# Nanobody substitutions against a Streptomyces 4'-phosphopantetheinyl transferase domain

The target was a 4'-phosphopantetheinyl transferase domain-containing protein from Streptomyces, possibly represented by a single domain.

Target sequence: MSVARISRLLDSSSGRLLADHFTNREREELDRVSNGRLETLSGRIAAKEAVIKVLAPEGEIIRWAEVEILGPAGRAPRAHLSGRAAQLASERHLHAIEISISHEGPWAVAIAAGATGAPGTDRDRHNGGEA

Starting nanobody, numbered sequentially along the chain: QVQLVESGGGLVQSGDSLRLSCTASGRIFYLDAMGWYRQAPGKRRELVADILPGGPAFYADSVKGRFTISRDNTKDTVYLQMNSLKPEDTAVYYCNADDLRVLKEYWGKGTQVTVSS

Structure prediction before any mutation:
Amino acid sequence: MSVARISRLLDSSSGRLLADHFTNREREELDRVSNGRLETLSGRIAAKEAVIKVLAPEGEIIRWAEVEILGPAGRAPRAHLSGRAAQLASERHLHAIEISISHEGPWAVAIAAGATGAPGTDRDRHNGGEA
Amino acid sequence: QVQLVESGGGLVQSGDSLRLSCTASGRIFYLDAMGWYRQAPGKRRELVADILPGGPAFYADSVKGRFTISRDNTKDTVYLQMNSLKPEDTAVYYCNADDLRVLKEYWGKGTQVTVSS
Repeated sequence: MSVARISRLLDSSSGRLLADHFTNREREELDRVSNGRLETLSGRIAAKEAVIKVLAPEGEIIRWAEVEILGPAGRAPRAHLSGRAAQLASERHLHAIEISISHEGPWAVAIAAGATGAPGTDRDRHNGGEA
Repeated sequence: QVQLVESGGGLVQSGDSLRLSCTASGRIFYLDAMGWYRQAPGKRRELVADILPGGPAFYADSVKGRFTISRDNTKDTVYLQMNSLKPEDTAVYYCNADDLRVLKEYWGKGTQVTVSS
């Protein structure tokens, strides 16, 4: 996701991007970012899209608010799923989705990987959600 | 190298509809966001609509409810359905796409849309 593209979306939407597509918790975290808020936002959007690709590889539309990305300062970002996103995770037997966000110059890039398996003490990862 | 080829522009009257299309061709890796921008004479280029590969679509306030963006990922094609056109919509319309595997943003050459009263 180009950071410049996200800046253009913010400029053209009169603030509706965050209000319509992000949860209150996400907006509160973004409000606390003192430096690099645009880069942080761009990374969160990239992470949402990466998680959606794991959940719906055939392209079912998932609302961004159902894929909540939270990561307080100094902590790795995590996905919190609700609604249809949570239903899809259950249907695909995904009990964990790991996210990594990086920035390369004017770009924010994210990857997501799912782990499959029955709930319990088994921690082995499976190839669920491979791209 | 990727090329974006727009089509569907033209001269129409106020209240008419047009459908723009844009196809990515060439050495295609991984297209992420695709979108439409426009530039009227004497104005800055502005976002019209963006669409992500998962389907979320975003619109400028000035076109919301009148324009619809859609994409066909199997054809690397993005569409802009423009309904209830107004003279204020007169501009050159540019297709745009992000390619994440090479971290490059591509722009088309543009197609003219002219809306007469």

All structures and changes in binding described here were computed, and none was measured.

## CDR1 and target R5

The first trial substituted A to T at position 33, in CDR1, and was predicted to be damaging. Alanine had rested against the target's helical R5. The variant could not be placed reliably, but a branched side chain may have crowded that arginine.

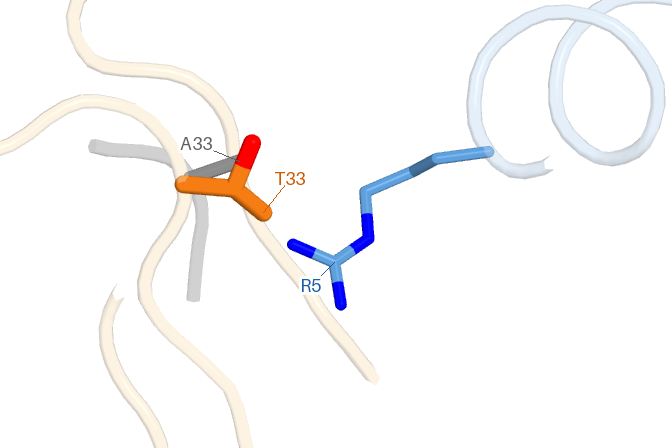
A to T at position 33 beside target R5, with the old side chain gray, the new one orange and target residues blue. Throughout, dashed lines are the polar contacts of just the one model drawn; only those that persist from model to model count as bonds in the text.

I to N at position 28, also in CDR1, came out behind the starting design in the prediction. Isoleucine had made no consistent contact with the target, and the variant's placement was uncertain, so the contacts offered no explanation.

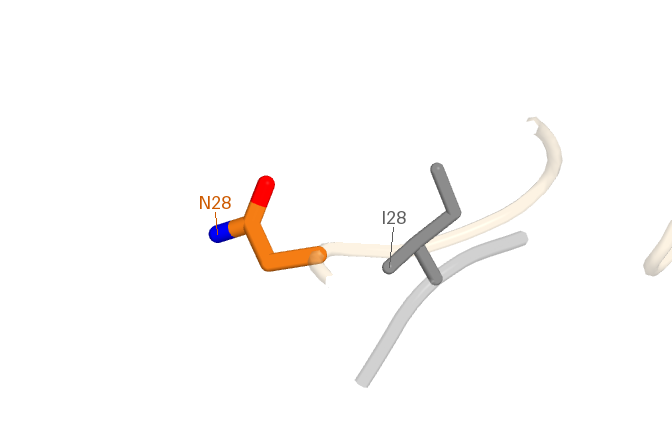
I to N at position 28, overlaid on the earlier pose, with no target residue near enough to draw.

G to D at position 35 was predicted to bind worse. This CDR1 glycine had only grazed target R5, and no dependable complex emerged with aspartate. Although an acid might seem to suit an arginine, there may have been too little room for it. The starting design remained the template for further substitutions.

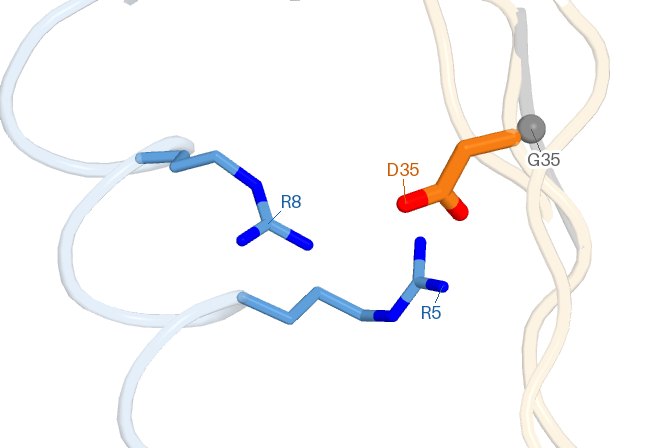
G to D at position 35, overlaid on the earlier pose, with target R5 and R8.

## CDR3 against the target's strands

L to N at position 103, in CDR3, was inferior by the score. Leucine had lain against the target's strand residues E104 and W107, with a backbone hydrogen bond to the latter. Asparagine left the binding mode unresolved, and its polar amide was probably a poor partner for the tryptophan ring.

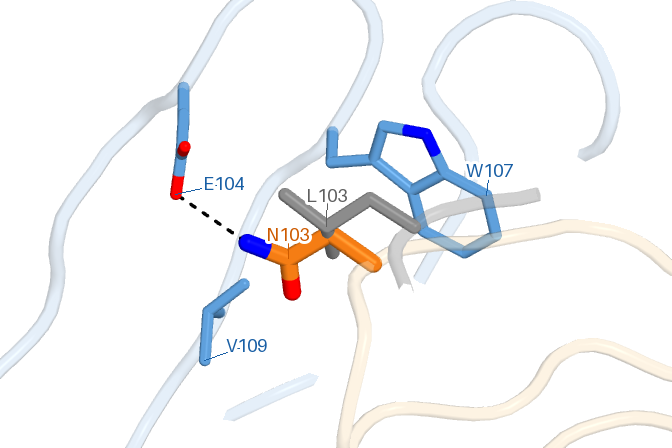
L to N at position 103, with target E104, W107 and V109.

L to H at position 103 also fell behind in the prediction, again without a trustworthy placement. A flat, polar ring apparently could not stand in for leucine's aliphatic surface.

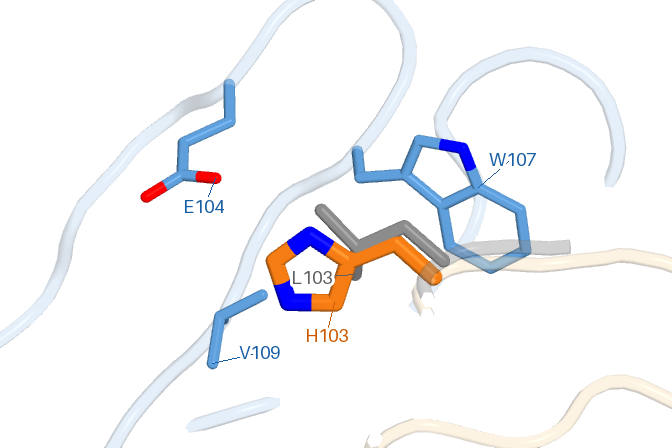
L to H at position 103, with target E104, W107 and V109.

## The CDR2 and CDR3 surfaces

P to M at position 56, in CDR2, was predicted to be advantageous. Proline had touched only target W64, whereas methionine reached H21 and R63 as well, and the binder's framework D61 gained a salt bridge to target R16. The longer, flexible side chain plausibly covered more of the two aromatic rings. This variant became the template.

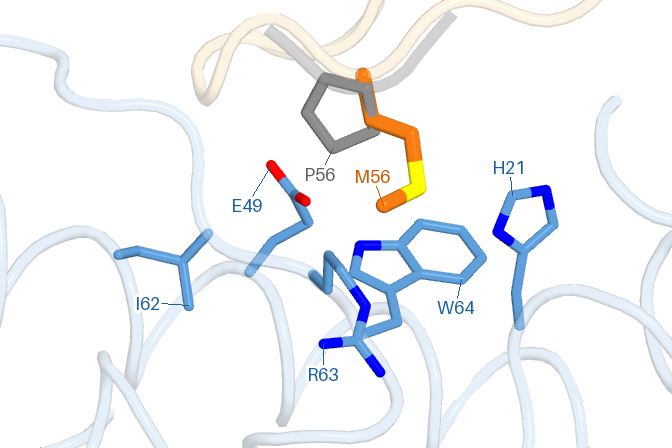
P to M at position 56, with target H21, E49, I62, R63 and W64.

D to T at position 98, in CDR3, was predicted to bind far worse. Aspartate had formed a salt bridge with target R5 and leaned on W107. The variant had no reliable placement, but neutral threonine could not have supplied the same charge pairing.

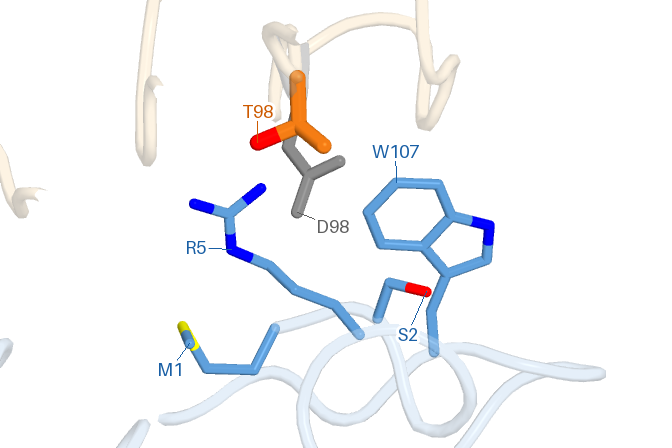
D to T at position 98, with target M1, S2, R5 and W107.

D to S at position 50, in CDR2, was probably inferior by the score. Aspartate had contacted target R5 and L9 and formed another salt bridge to R5. The shorter, uncharged serine only brushed both residues, which would account for a loss.

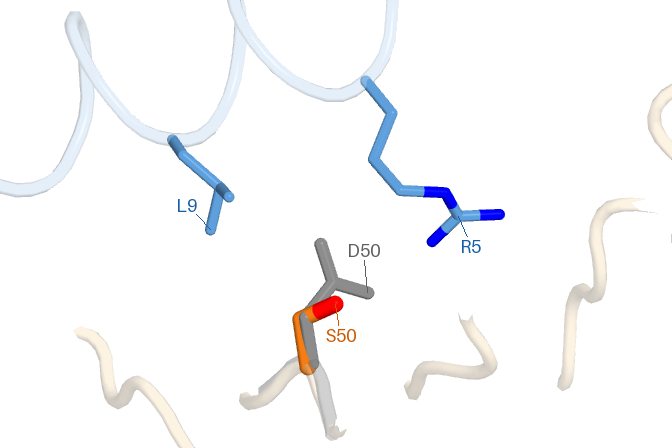
D to S at position 50, with target R5 and L9.

L to S at position 103 came out far behind the template in the prediction. Serine still touched target W107, but the E104 contact and the backbone hydrogen bond were gone. So small a side chain may have failed to hold CDR3 against the strand.

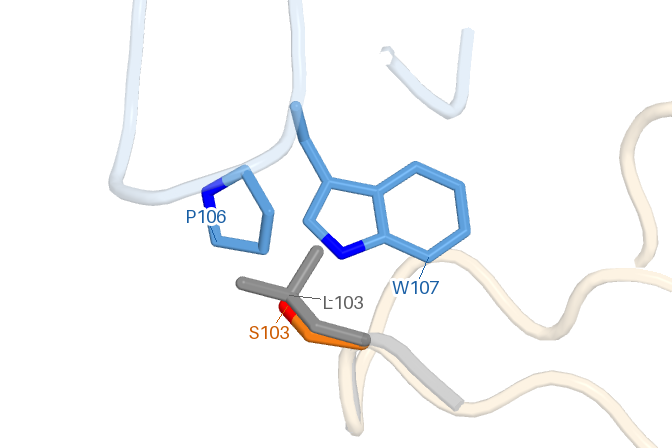
L to S at position 103, with the old binder overlaid on the new pose and target P106 and W107 drawn.

D to L at position 98 was predicted to be severely damaging, and no credible complex was obtained. Leucine might have suited target W107, but it offered no charge to R5. Together with the threonine result, this suggested that the salt bridge mattered more here than nonpolar surface.

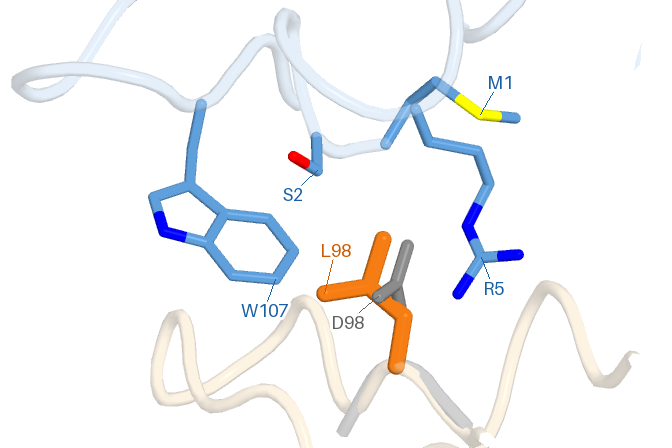
D to L at position 98, overlaid on the earlier pose, with target M1, S2, R5 and W107.

L to V at position 103 was predicted to bind worse. Valine preserved both the packing and the backbone hydrogen bond with target W107, but no longer reached E104. Hydrophobicity alone therefore seemed insufficient without leucine's length.

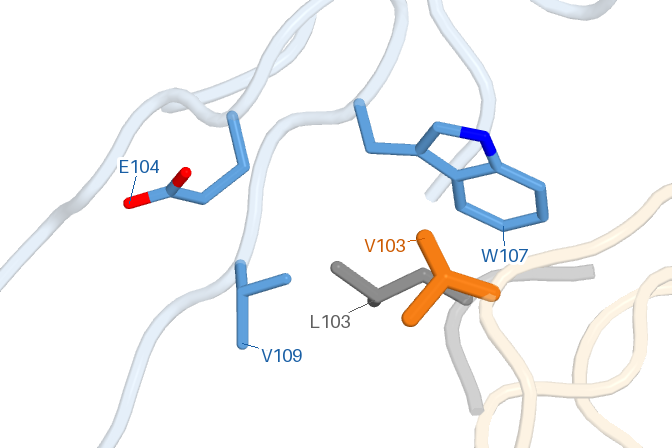
L to V at position 103, with target E104, W107 and V109.

F to Y at position 58, in CDR2, was far inferior by the score. Phenylalanine had nestled among target L9, L17, H21 and W64. Tyrosine's position could not be established, but its added hydroxyl may have clashed or been buried without a partner in this largely nonpolar site. The template still carried only M56.

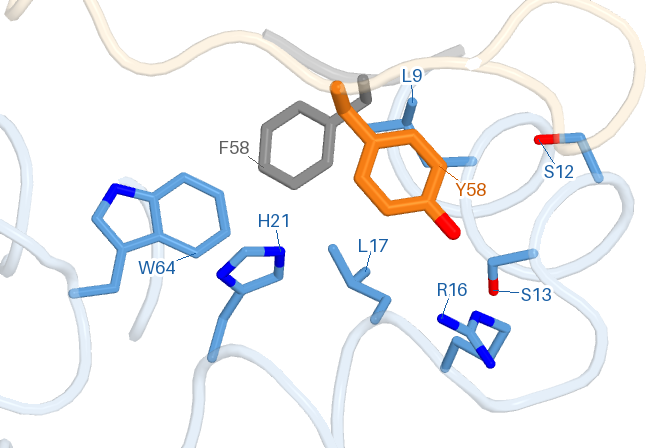
F to Y at position 58, with target L9, S12, S13, R16, L17, H21 and W64.

## CDR3 around target W107

L to E at position 100, in CDR3, came out ahead in the prediction. Leucine had simply lain against target W107. Glutamate kept that contact and added a hydrogen bond to the backbone of target M1, a plausible source of the gain. E100 joined M56 in the template.

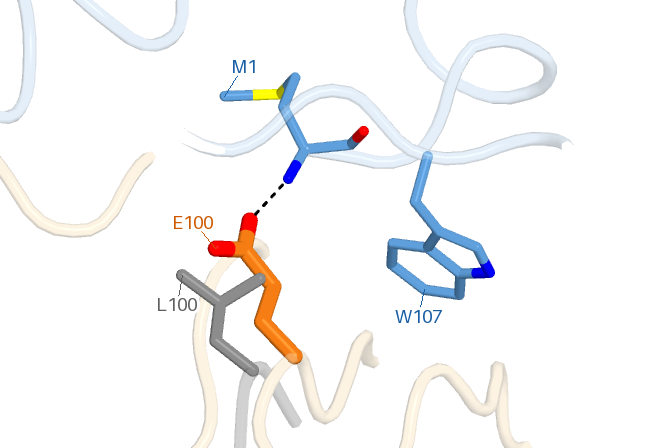
L to E at position 100, with target M1 and W107.

L to E at position 103 was predicted to bind much worse. Glutamate retained the packing and backbone hydrogen bond with target W107 but lost the contact with target E104, whose like charge may have repelled it. Binder E100 also came away from W107. Binder D98 gained packing against target R5 and a hydrogen bond to the S2 backbone, evidently without making up the loss.

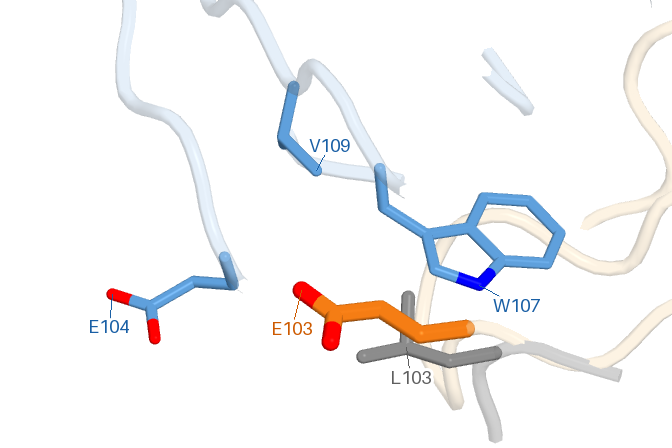
L to E at position 103, with target E104, W107 and V109.

## CDR2 and CDR1 along the target's helices

G to A at position 54, in CDR2, was predicted to be tolerated, with essentially no change. Glycine's backbone hydrogen bond to target E49 gave way to a contact between alanine and target I52, while binder D98 settled against target R5. These changes may have cancelled out, and the template kept glycine.

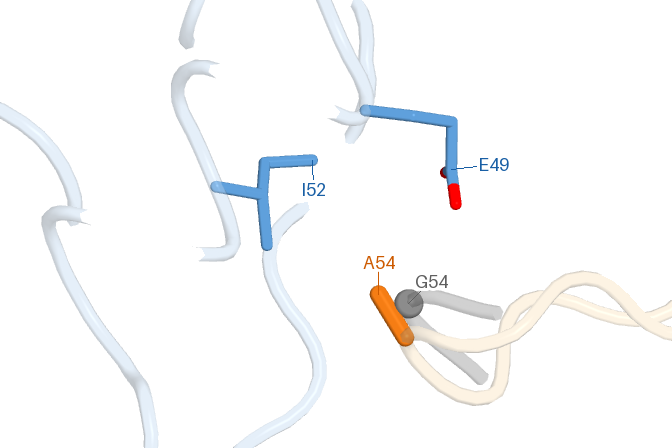
G to A at position 54, with target E49 and I52.

D to R at position 50 was predicted to be highly damaging. The variant could not be positioned with confidence. Exchanging a salt-bridge partner of target R5 for a long cation probably introduced both repulsion and crowding.

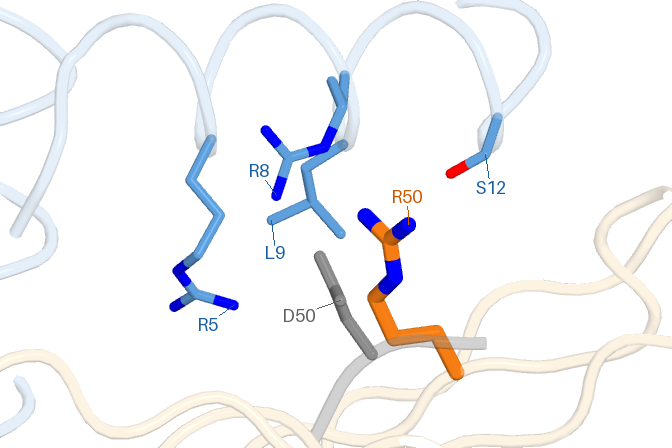
D to R at position 50, overlooking target R5, R8, L9 and S12.

L to F at position 52, in CDR2, was far superior by the score. Leucine had touched target M1, E49 and W64, and phenylalanine added I6, L9 and I45, suggesting that the ring filled a hydrophobic hollow that leucine had left partly empty. Binder P53 now met target E49, binder M56 reached target I61, and binder D98 hydrogen-bonded to the target's S2 backbone, although binder D50 lost its contact with target L9. F52 was carried into the template.

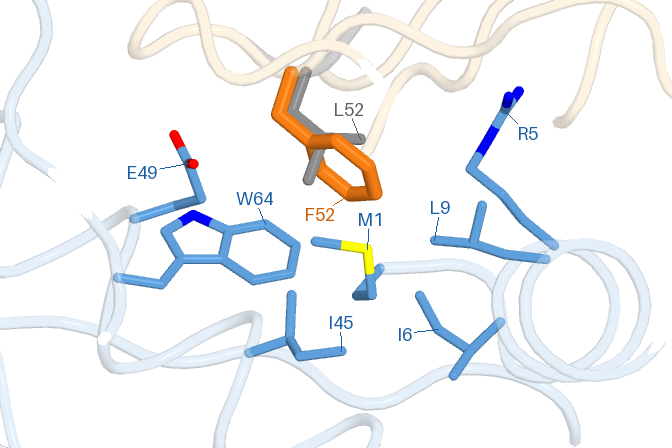
L to F at position 52, with target M1, R5, I6, L9, I45, E49 and W64.

A to G at position 33 came out level with the template in the prediction. Alanine's packing against target R5 was replaced by a backbone hydrogen bond to it. Binder D32 gained packing and a hydrogen bond with target M1, while binder E100 lost its contacts with both M1 and W107. The rearrangement appeared to be an even trade, and alanine was retained.

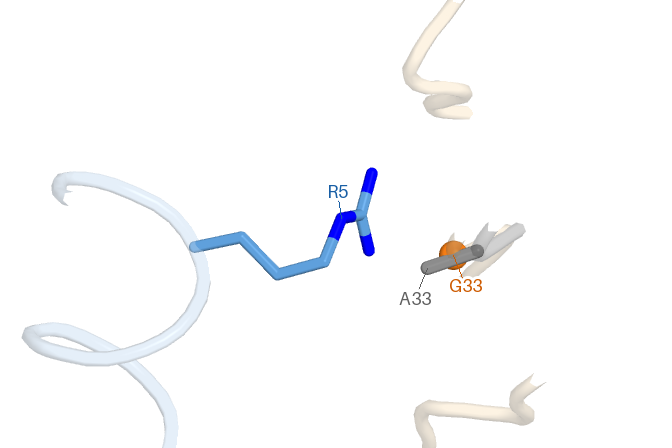
A to G at position 33, beside target R5.

## The interface as a whole

The best design combined P to M at position 56, L to E at position 100 and L to F at position 52. It was predicted to bind far better than the starting nanobody, with a confidently modelled interface.

Final sequence: QVQLVESGGGLVQSGDSLRLSCTASGRIFYLDAMGWYRQAPGKRRELVADIFPGGMAFYADSVKGRFTISRDNTKDTVYLQMNSLKPEDTAVYYCNADDERVLKEYWGKGTQVTVSS

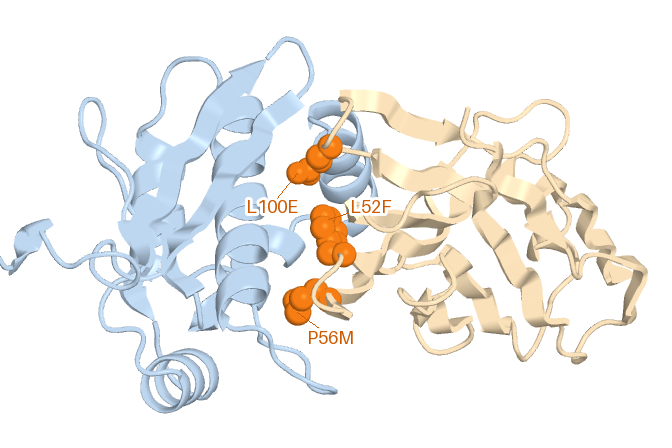
The final complex, with the target pale blue, the binder pale orange and side chains that differ from the start as orange spheres.

The predictions favored nonpolar CDR2 side chains around target W64 and the neighboring helices: phenylalanine at binder position 52 to fill the hollow, methionine at 56 to reach H21, and phenylalanine rather than tyrosine at 58.

They also favored acids around target R5, supplied by binder D50 and D98. Binder E105 paired with both R5 and R8, binder N96 hydrogen-bonded to R5, and framework Y37 and L47 lay along the same stretch of helix, although none of these four was varied. Beside target W107, leucine was preferred to every alternative tried at 103, whereas glutamate was favored at 100, within reach of the M1 backbone.

The changes to avoid, on these predictions, were removing or reversing the charges at 50 and 98, placing a shorter or polar side chain at 103, adding bulk at 33 or 35 close to target R5 and, for reasons the contacts did not reveal, introducing asparagine at 28.